Q: The target is the PTS transporter subunit EIIB from Brachyspira, possibly just one domain of it.

Target sequence: MDIKKIASDIVQVAGKENIISVSSCATRLRLIVKDRSLIDDAKMQAIDGVNGVFFNSNQYQIVLGTEIVKNVYDAVVALGVSGINK

Starting nanobody, numbered sequentially: QVQLVETGGGLVQTGGSLRLSCKASGRTDSIFAMGWFRQAPGKERDFVAKIKWILGSITYADSVKGRFTISRDNASNMVYLLMNNLKPEDTAVYYCAAGILRREPGGYLLVYAYWGQGTQVTVSS

A: Every structure here is computed, and every binding outcome is judged from those models, not measured.

Q: Say whether L109D hurts or helps binding to the target.

A: It is predicted to hurt. The substitution puts a negative charge in place of a hydrophobic side chain in the binder's CDR3. Neither the starting design nor the variant docks convincingly, so the comparison is uncertain and no contact explains it.

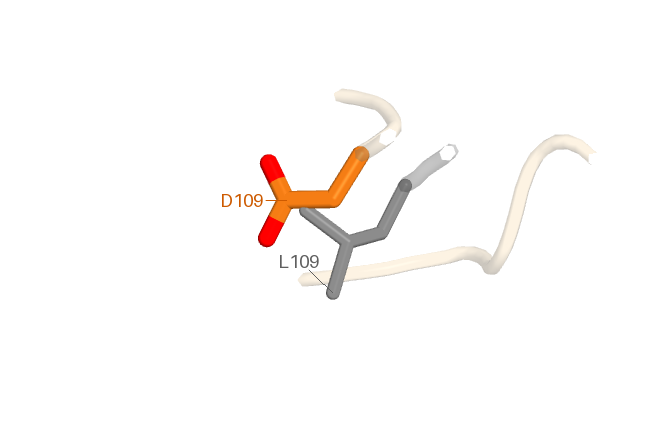
L109D, with the old binder laid onto the new pose, the old side chain gray and the new one orange; target residues, blue in these close-ups, are too distant to be drawn here. Throughout, dashed lines are the polar contacts of just the one model drawn; a bond that most other predictions lack is treated as absent in the text.

Q: Should I expect G106V to leave binding intact, or change it?

A: Expect a change for the worse. Valine restricts a CDR3 backbone that glycine leaves flexible, but with no dependable pose for either version, that is only a possible cause.

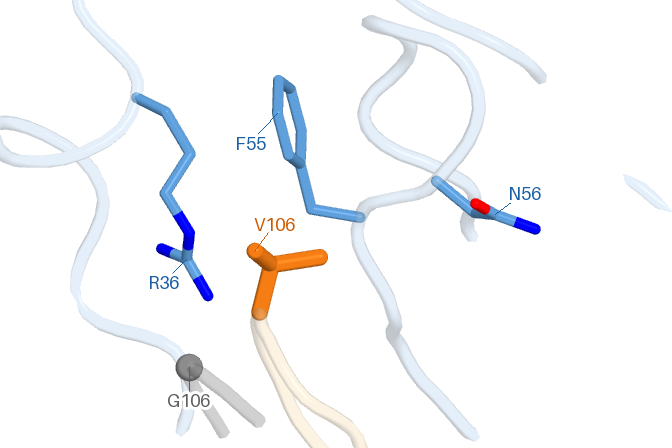
G106V, with the old binder laid onto the new pose, beside target Arg36, Phe55 and Asn56.

Q: Does L55S damage the interface?

A: Yes, predicted binding suffers. A hydrophobic leucine in CDR2 becomes a small, polar serine. The binder's placement is unresolved both before and after, so I cannot point to a lost contact.

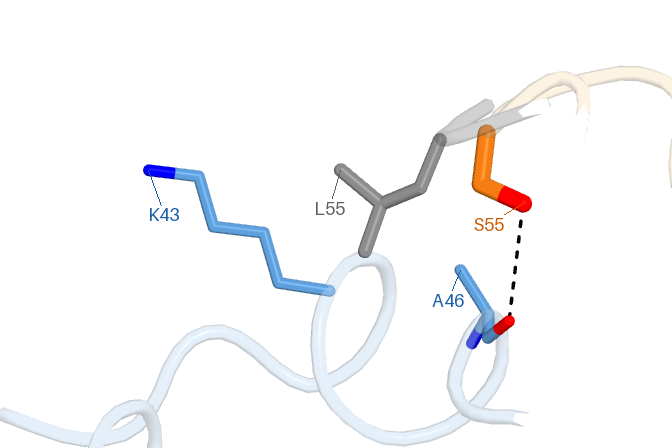
L55S, shown with target Lys43 and Ala46.

Q: Is K52D worth synthesizing if my goal is tighter binding?

A: No, it is predicted to bind worse. This reverses a charge in CDR2 and shortens the side chain, though neither model is reliable enough to show whether either matters.

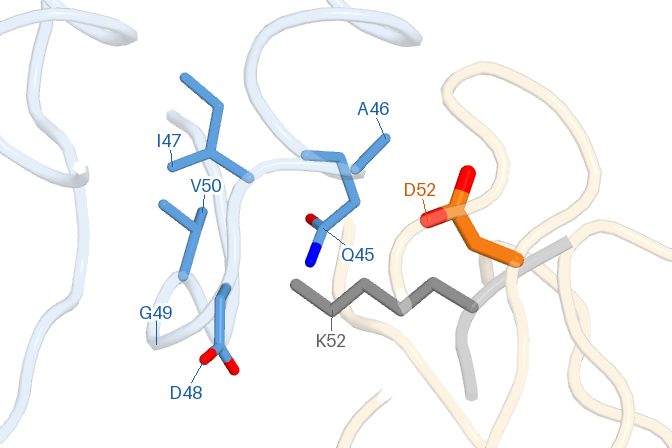
K52D, beside the target stretch from Gln45 to Val50.

Q: How would binding shift if the binder took on Y108I?

A: It is expected to weaken. Isoleucine replaces an aromatic ring in CDR3 with a branched aliphatic group, and the binder still finds no convincing position on the target. The cause stays unclear.

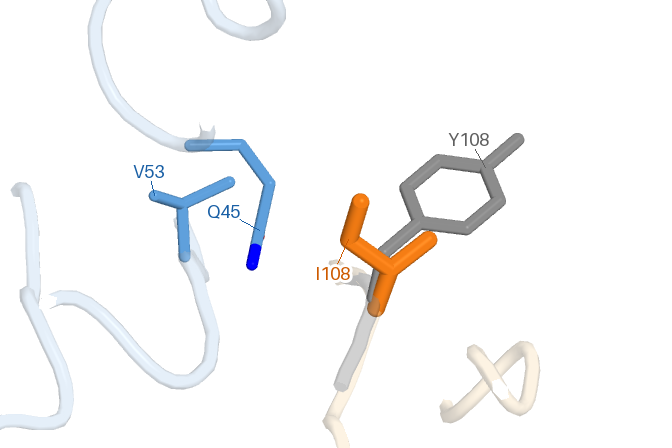
Y108I, shown with target Gln45 and Val53.

Q: Is K52G predicted to improve on the best design so far?

A: No, it is a step backward. Both removing the side chain of binder Lys52 and reversing its charge fare worse, which suggests the lysine is useful, although these uncertain poses cannot say how.

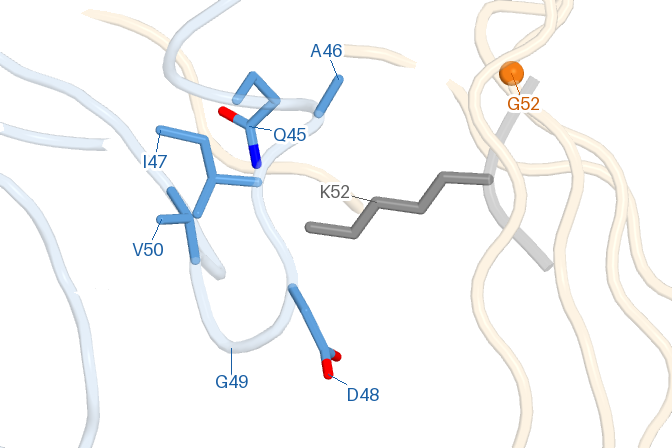
K52G, beside target residues Gln45 through Val50.

Q: Does L101N help or hurt?

A: It hurts, by prediction. Asparagine is close to leucine in size but polar, so this CDR3 position may prefer a hydrophobic group. That is tentative, since neither version has a settled pose.

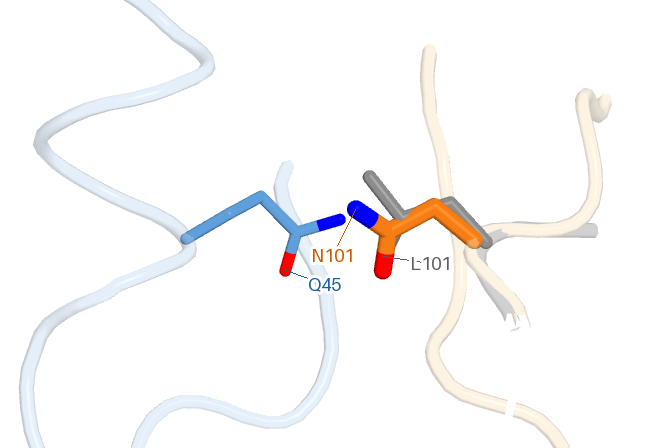
L101N, shown with target Gln45.

Q: Should I expect G107F to change binding?

A: Yes, for the worse in the models. It adds a large ring where CDR3 has no side chain. Docking remains too uncertain to yield an explanation, and the starting sequence is still the best design so far.

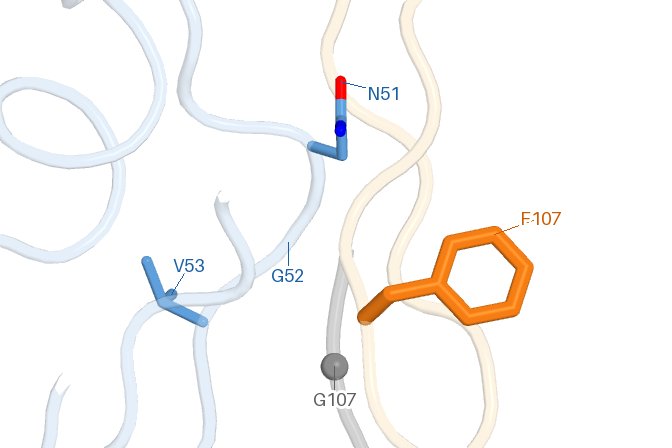
G107F, with the old binder laid onto the new pose, near target Asn51, Gly52 and Val53.

Q: Does Y108S damage the interface?

A: No, it is predicted to benefit binding, and it is carried forward. The binder goes from having no reliable pose to one in which the backbone of its Ser108 hydrogen-bonds to the backbone of target Val53, in a strand. A small side chain plausibly lets CDR3 lie close enough to pair with that strand, where tyrosine and branched isoleucine may both be too bulky.

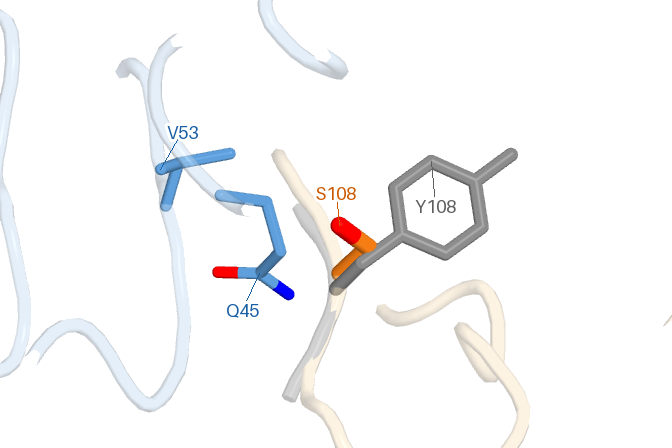
Y108S, beside target Gln45 and Val53.

Q: With Ser108 in place, is G106V worth synthesizing?

A: No, it is predicted to bind far worse. In the best design so far, binder Gly106 makes a backbone-to-backbone hydrogen bond with target Phe55. With valine, the pose as a whole becomes unreliable. Valine has the same backbone groups to offer, so the likely trouble is its bulk or its narrower range of backbone angles.

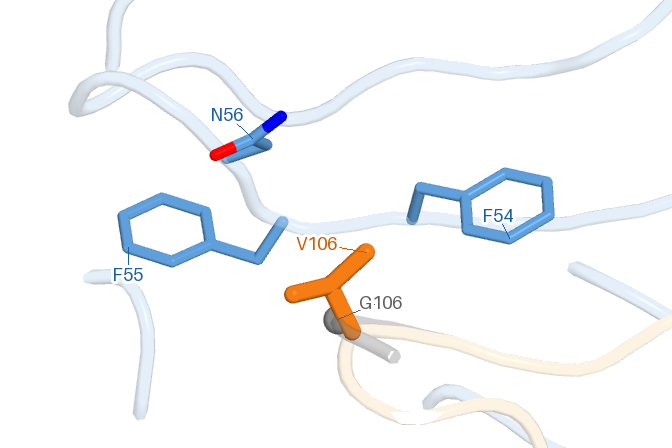
G106V, shown with target Phe54, Phe55 and Asn56.

Q: How would binding shift with K50S?

A: It is not expected to shift appreciably. Lys50, in the binder's CDR2, only grazes target Asn51, and serine makes no consistent contact. Such a marginal touch apparently contributes little. With nothing gained, the lysine stays.

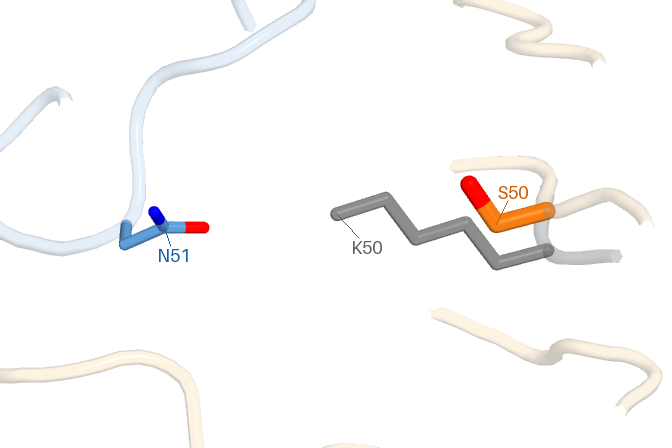
K50S, near target Asn51.

Q: Is S57T predicted to improve on the best design so far?

A: Yes, it is an improvement, and it is kept. Ser57 in the binder's CDR2 hydrogen-bonds to the backbone of target Ala46. Threonine retains that bond and also rests against target Asp48, presumably because it keeps the hydroxyl while adding a methyl group. Over in CDR3, binder Ser108 gains a hydrogen bond to target Gln45, so the benefit may extend beyond the substituted site.

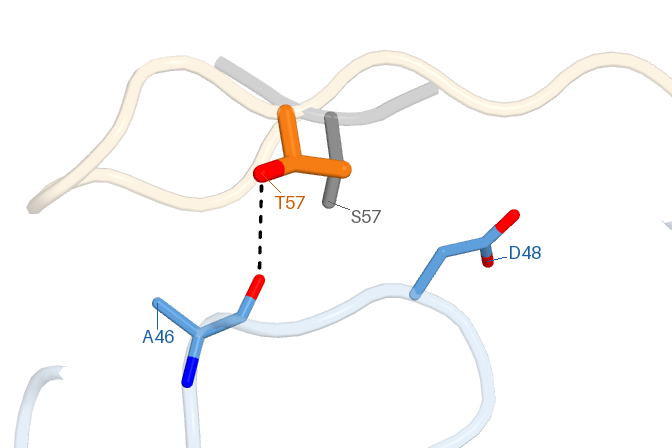
S57T, beside target Ala46 and Asp48.

Q: Say whether I54L hurts or helps.

A: It helps in the prediction, and joins Y108S and S57T. Ile54 in the binder's CDR2 lies against target Ala42, whereas leucine reaches Lys43 and Ala46 as well, all on a target helix. The two side chains are equal in size, but leucine branches farther from the backbone, which seems to suit this surface. The backbone of binder Ser108 also picks up a hydrogen bond to target Gln45.

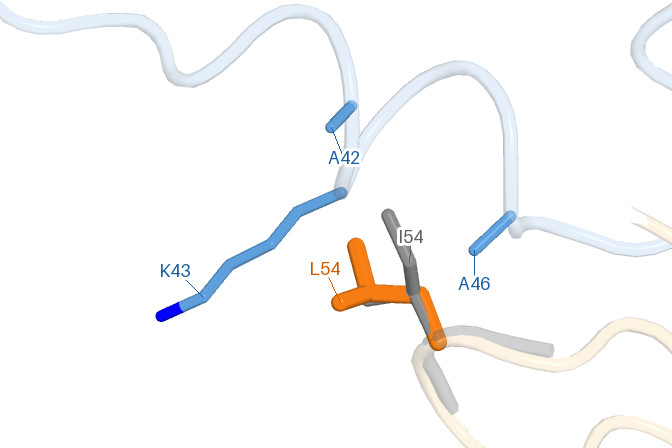
I54L, shown with target Ala42, Lys43 and Ala46.

Q: Should I expect T57F to leave binding intact?

A: No, expect it to become much worse. Phenylalanine touches target Lys5, Ala46 and Ile47, but gives up threonine's hydrogen bond to the Ala46 backbone and its packing against Asp48. The bond from the binder's Ser108 backbone to target Gln45 also disappears. Taken with serine and threonine, this suggests that the site needs a compact side chain with a hydroxyl, and that new packing does not make up for losing one.

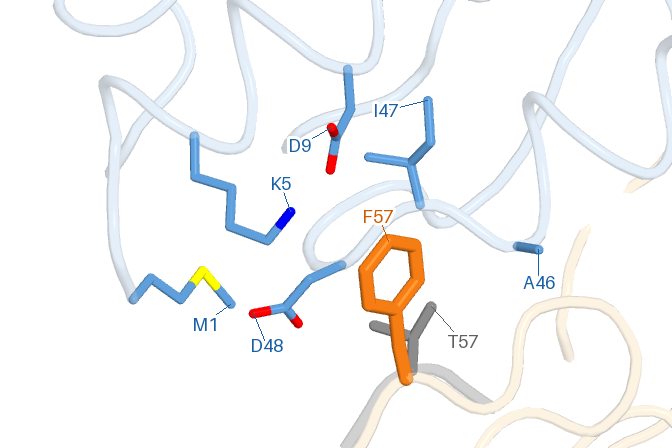
T57F, among target Met1, Lys5, Asp9, Ala46, Ile47 and Asp48.

Q: Does L110I damage the interface?

A: Yes, modelled binding suffers. Either residue at this CDR3 position forms a backbone-to-backbone hydrogen bond with target Asn51, so the contacts do not account for the decline. Branching next to the backbone may subtly disturb the loop, but that is conjecture.

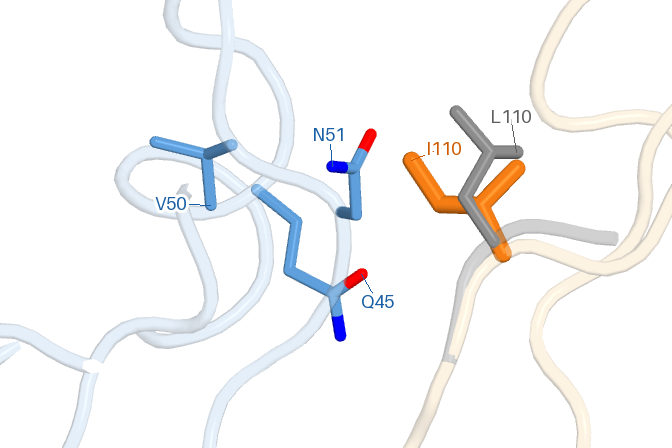
L110I, near target Gln45, Val50 and Asn51.

Q: Is L109D worth synthesizing on the best design so far?

A: No, its predicted binding is far worse. Binder Leu109 now lies against target Phe54, and with aspartate the model no longer places the binder reliably. An aromatic ring is a natural partner for leucine, while a carboxylate is costly to take out of water. The loss of that hydrophobic pairing is the likely cause.

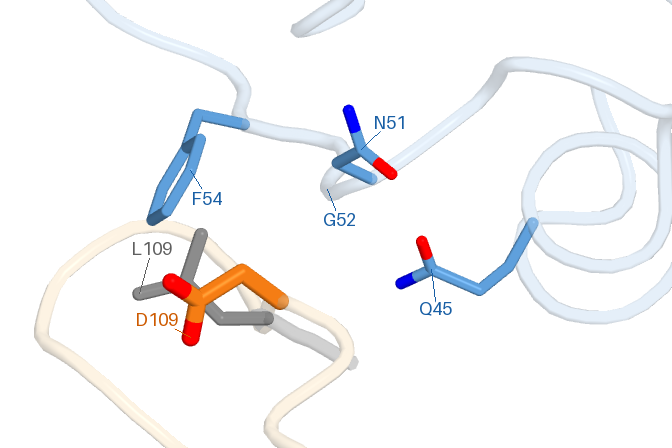
L109D, shown with target Gln45, Asn51, Gly52 and Phe54.

Q: How would binding shift with W53F?

A: It is predicted to strengthen, and the substitution is carried forward. Neither tryptophan nor phenylalanine at this CDR2 position touches the target consistently, so direct contact does not explain the gain. The smaller ring might help the neighboring binder residues settle into place.

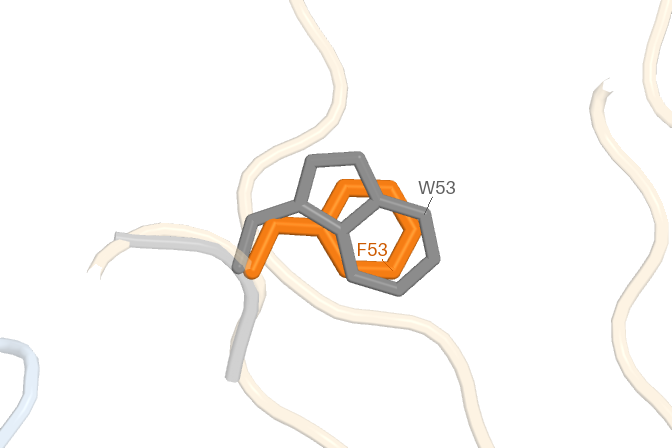
W53F, with no target residue near enough to be drawn.

Q: Is G107W predicted to improve on the best design so far?

A: No, it is a large step backward. Gly107 in the binder's CDR3 only brushes target Val53 and Phe54, yet tryptophan leaves the complex without a trustworthy pose. The glycine sits between two residues that bond to the target's backbone, so it may supply clearance or flexibility that a big ring removes. The earlier decline with phenylalanine fits that reading.

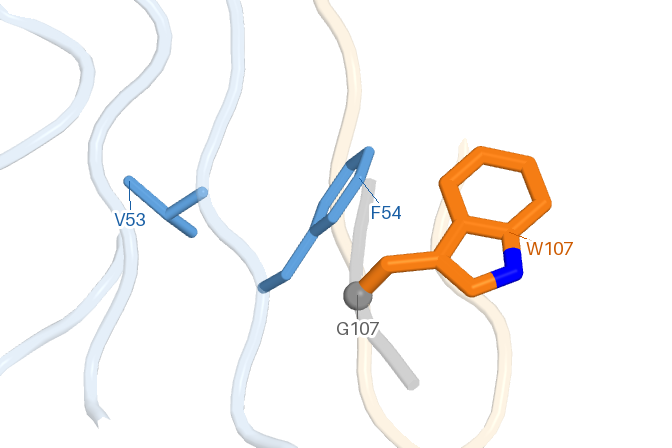
G107W, beside target Val53 and Phe54.

Q: Which design comes out best overall?

A: The one carrying W53F+I54L+S57T+Y108S. It is predicted to bind far better than the starting design, and its modelled interface is confident.

Final sequence: QVQLVETGGGLVQTGGSLRLSCKASGRTDSIFAMGWFRQAPGKERDFVAKIKFLLGTITYADSVKGRFTISRDNASNMVYLLMNNLKPEDTAVYYCAAGILRREPGGSLLVYAYWGQGTQVTVSS

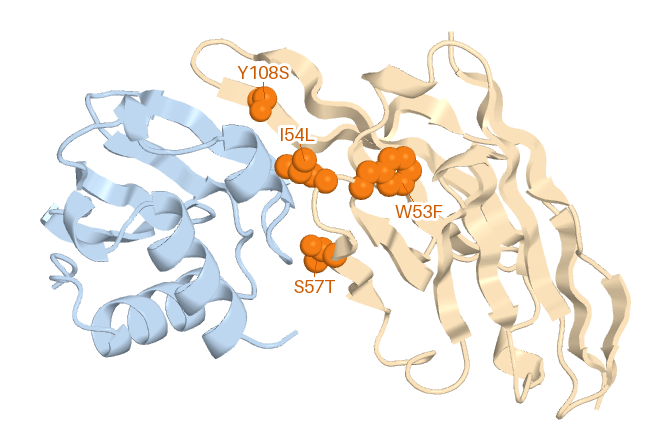
The whole final complex, with the target pale blue, the binder pale orange and the side chains that differ from the start as orange spheres.

Q: What does this target want from a binder?

A: The predictions favor a binder that engages two neighboring surfaces. One is the target strand from Asn51 to Phe55, which CDR3 meets backbone to backbone: binder Gly106 pairs with Phe55, Ser108 with Val53, and Leu110 with Asn51. The models favor glycine at 106 and 107, and a small polar serine at 108, which also bonds to target Gln45. They prefer leucine to isoleucine at 110, and a hydrophobic side chain at 109 to cover target Phe54, which binder Glu104 also touches.

The other surface is the target helix around Ala42 to Ala46 and the loop after it. Binder Lys52 hydrogen-bonds to the backbone of target Gln45, Ile47 and Val50, which may explain why aspartate and glycine both do worse. Binder Phe32, Leu54, Leu55 and Leu101 provide hydrophobic packing on the helix. Binder Thr57 bonds to the backbone of target Ala46, and Thr59 to target Asp48, so compact hydroxyl side chains suit that edge. Phe32, Thr59 and Glu104 are never varied, so their roles rest on the final model alone.

The predictions argue most strongly against bulk at binder positions 106 and 107, an aromatic ring at 57 and a negative charge at 109. Polar replacements at 55 and 101 also look unfavorable, on weaker evidence. Binder position 50 tolerates serine, and position 53 favors phenylalanine over tryptophan for reasons the contacts do not reveal.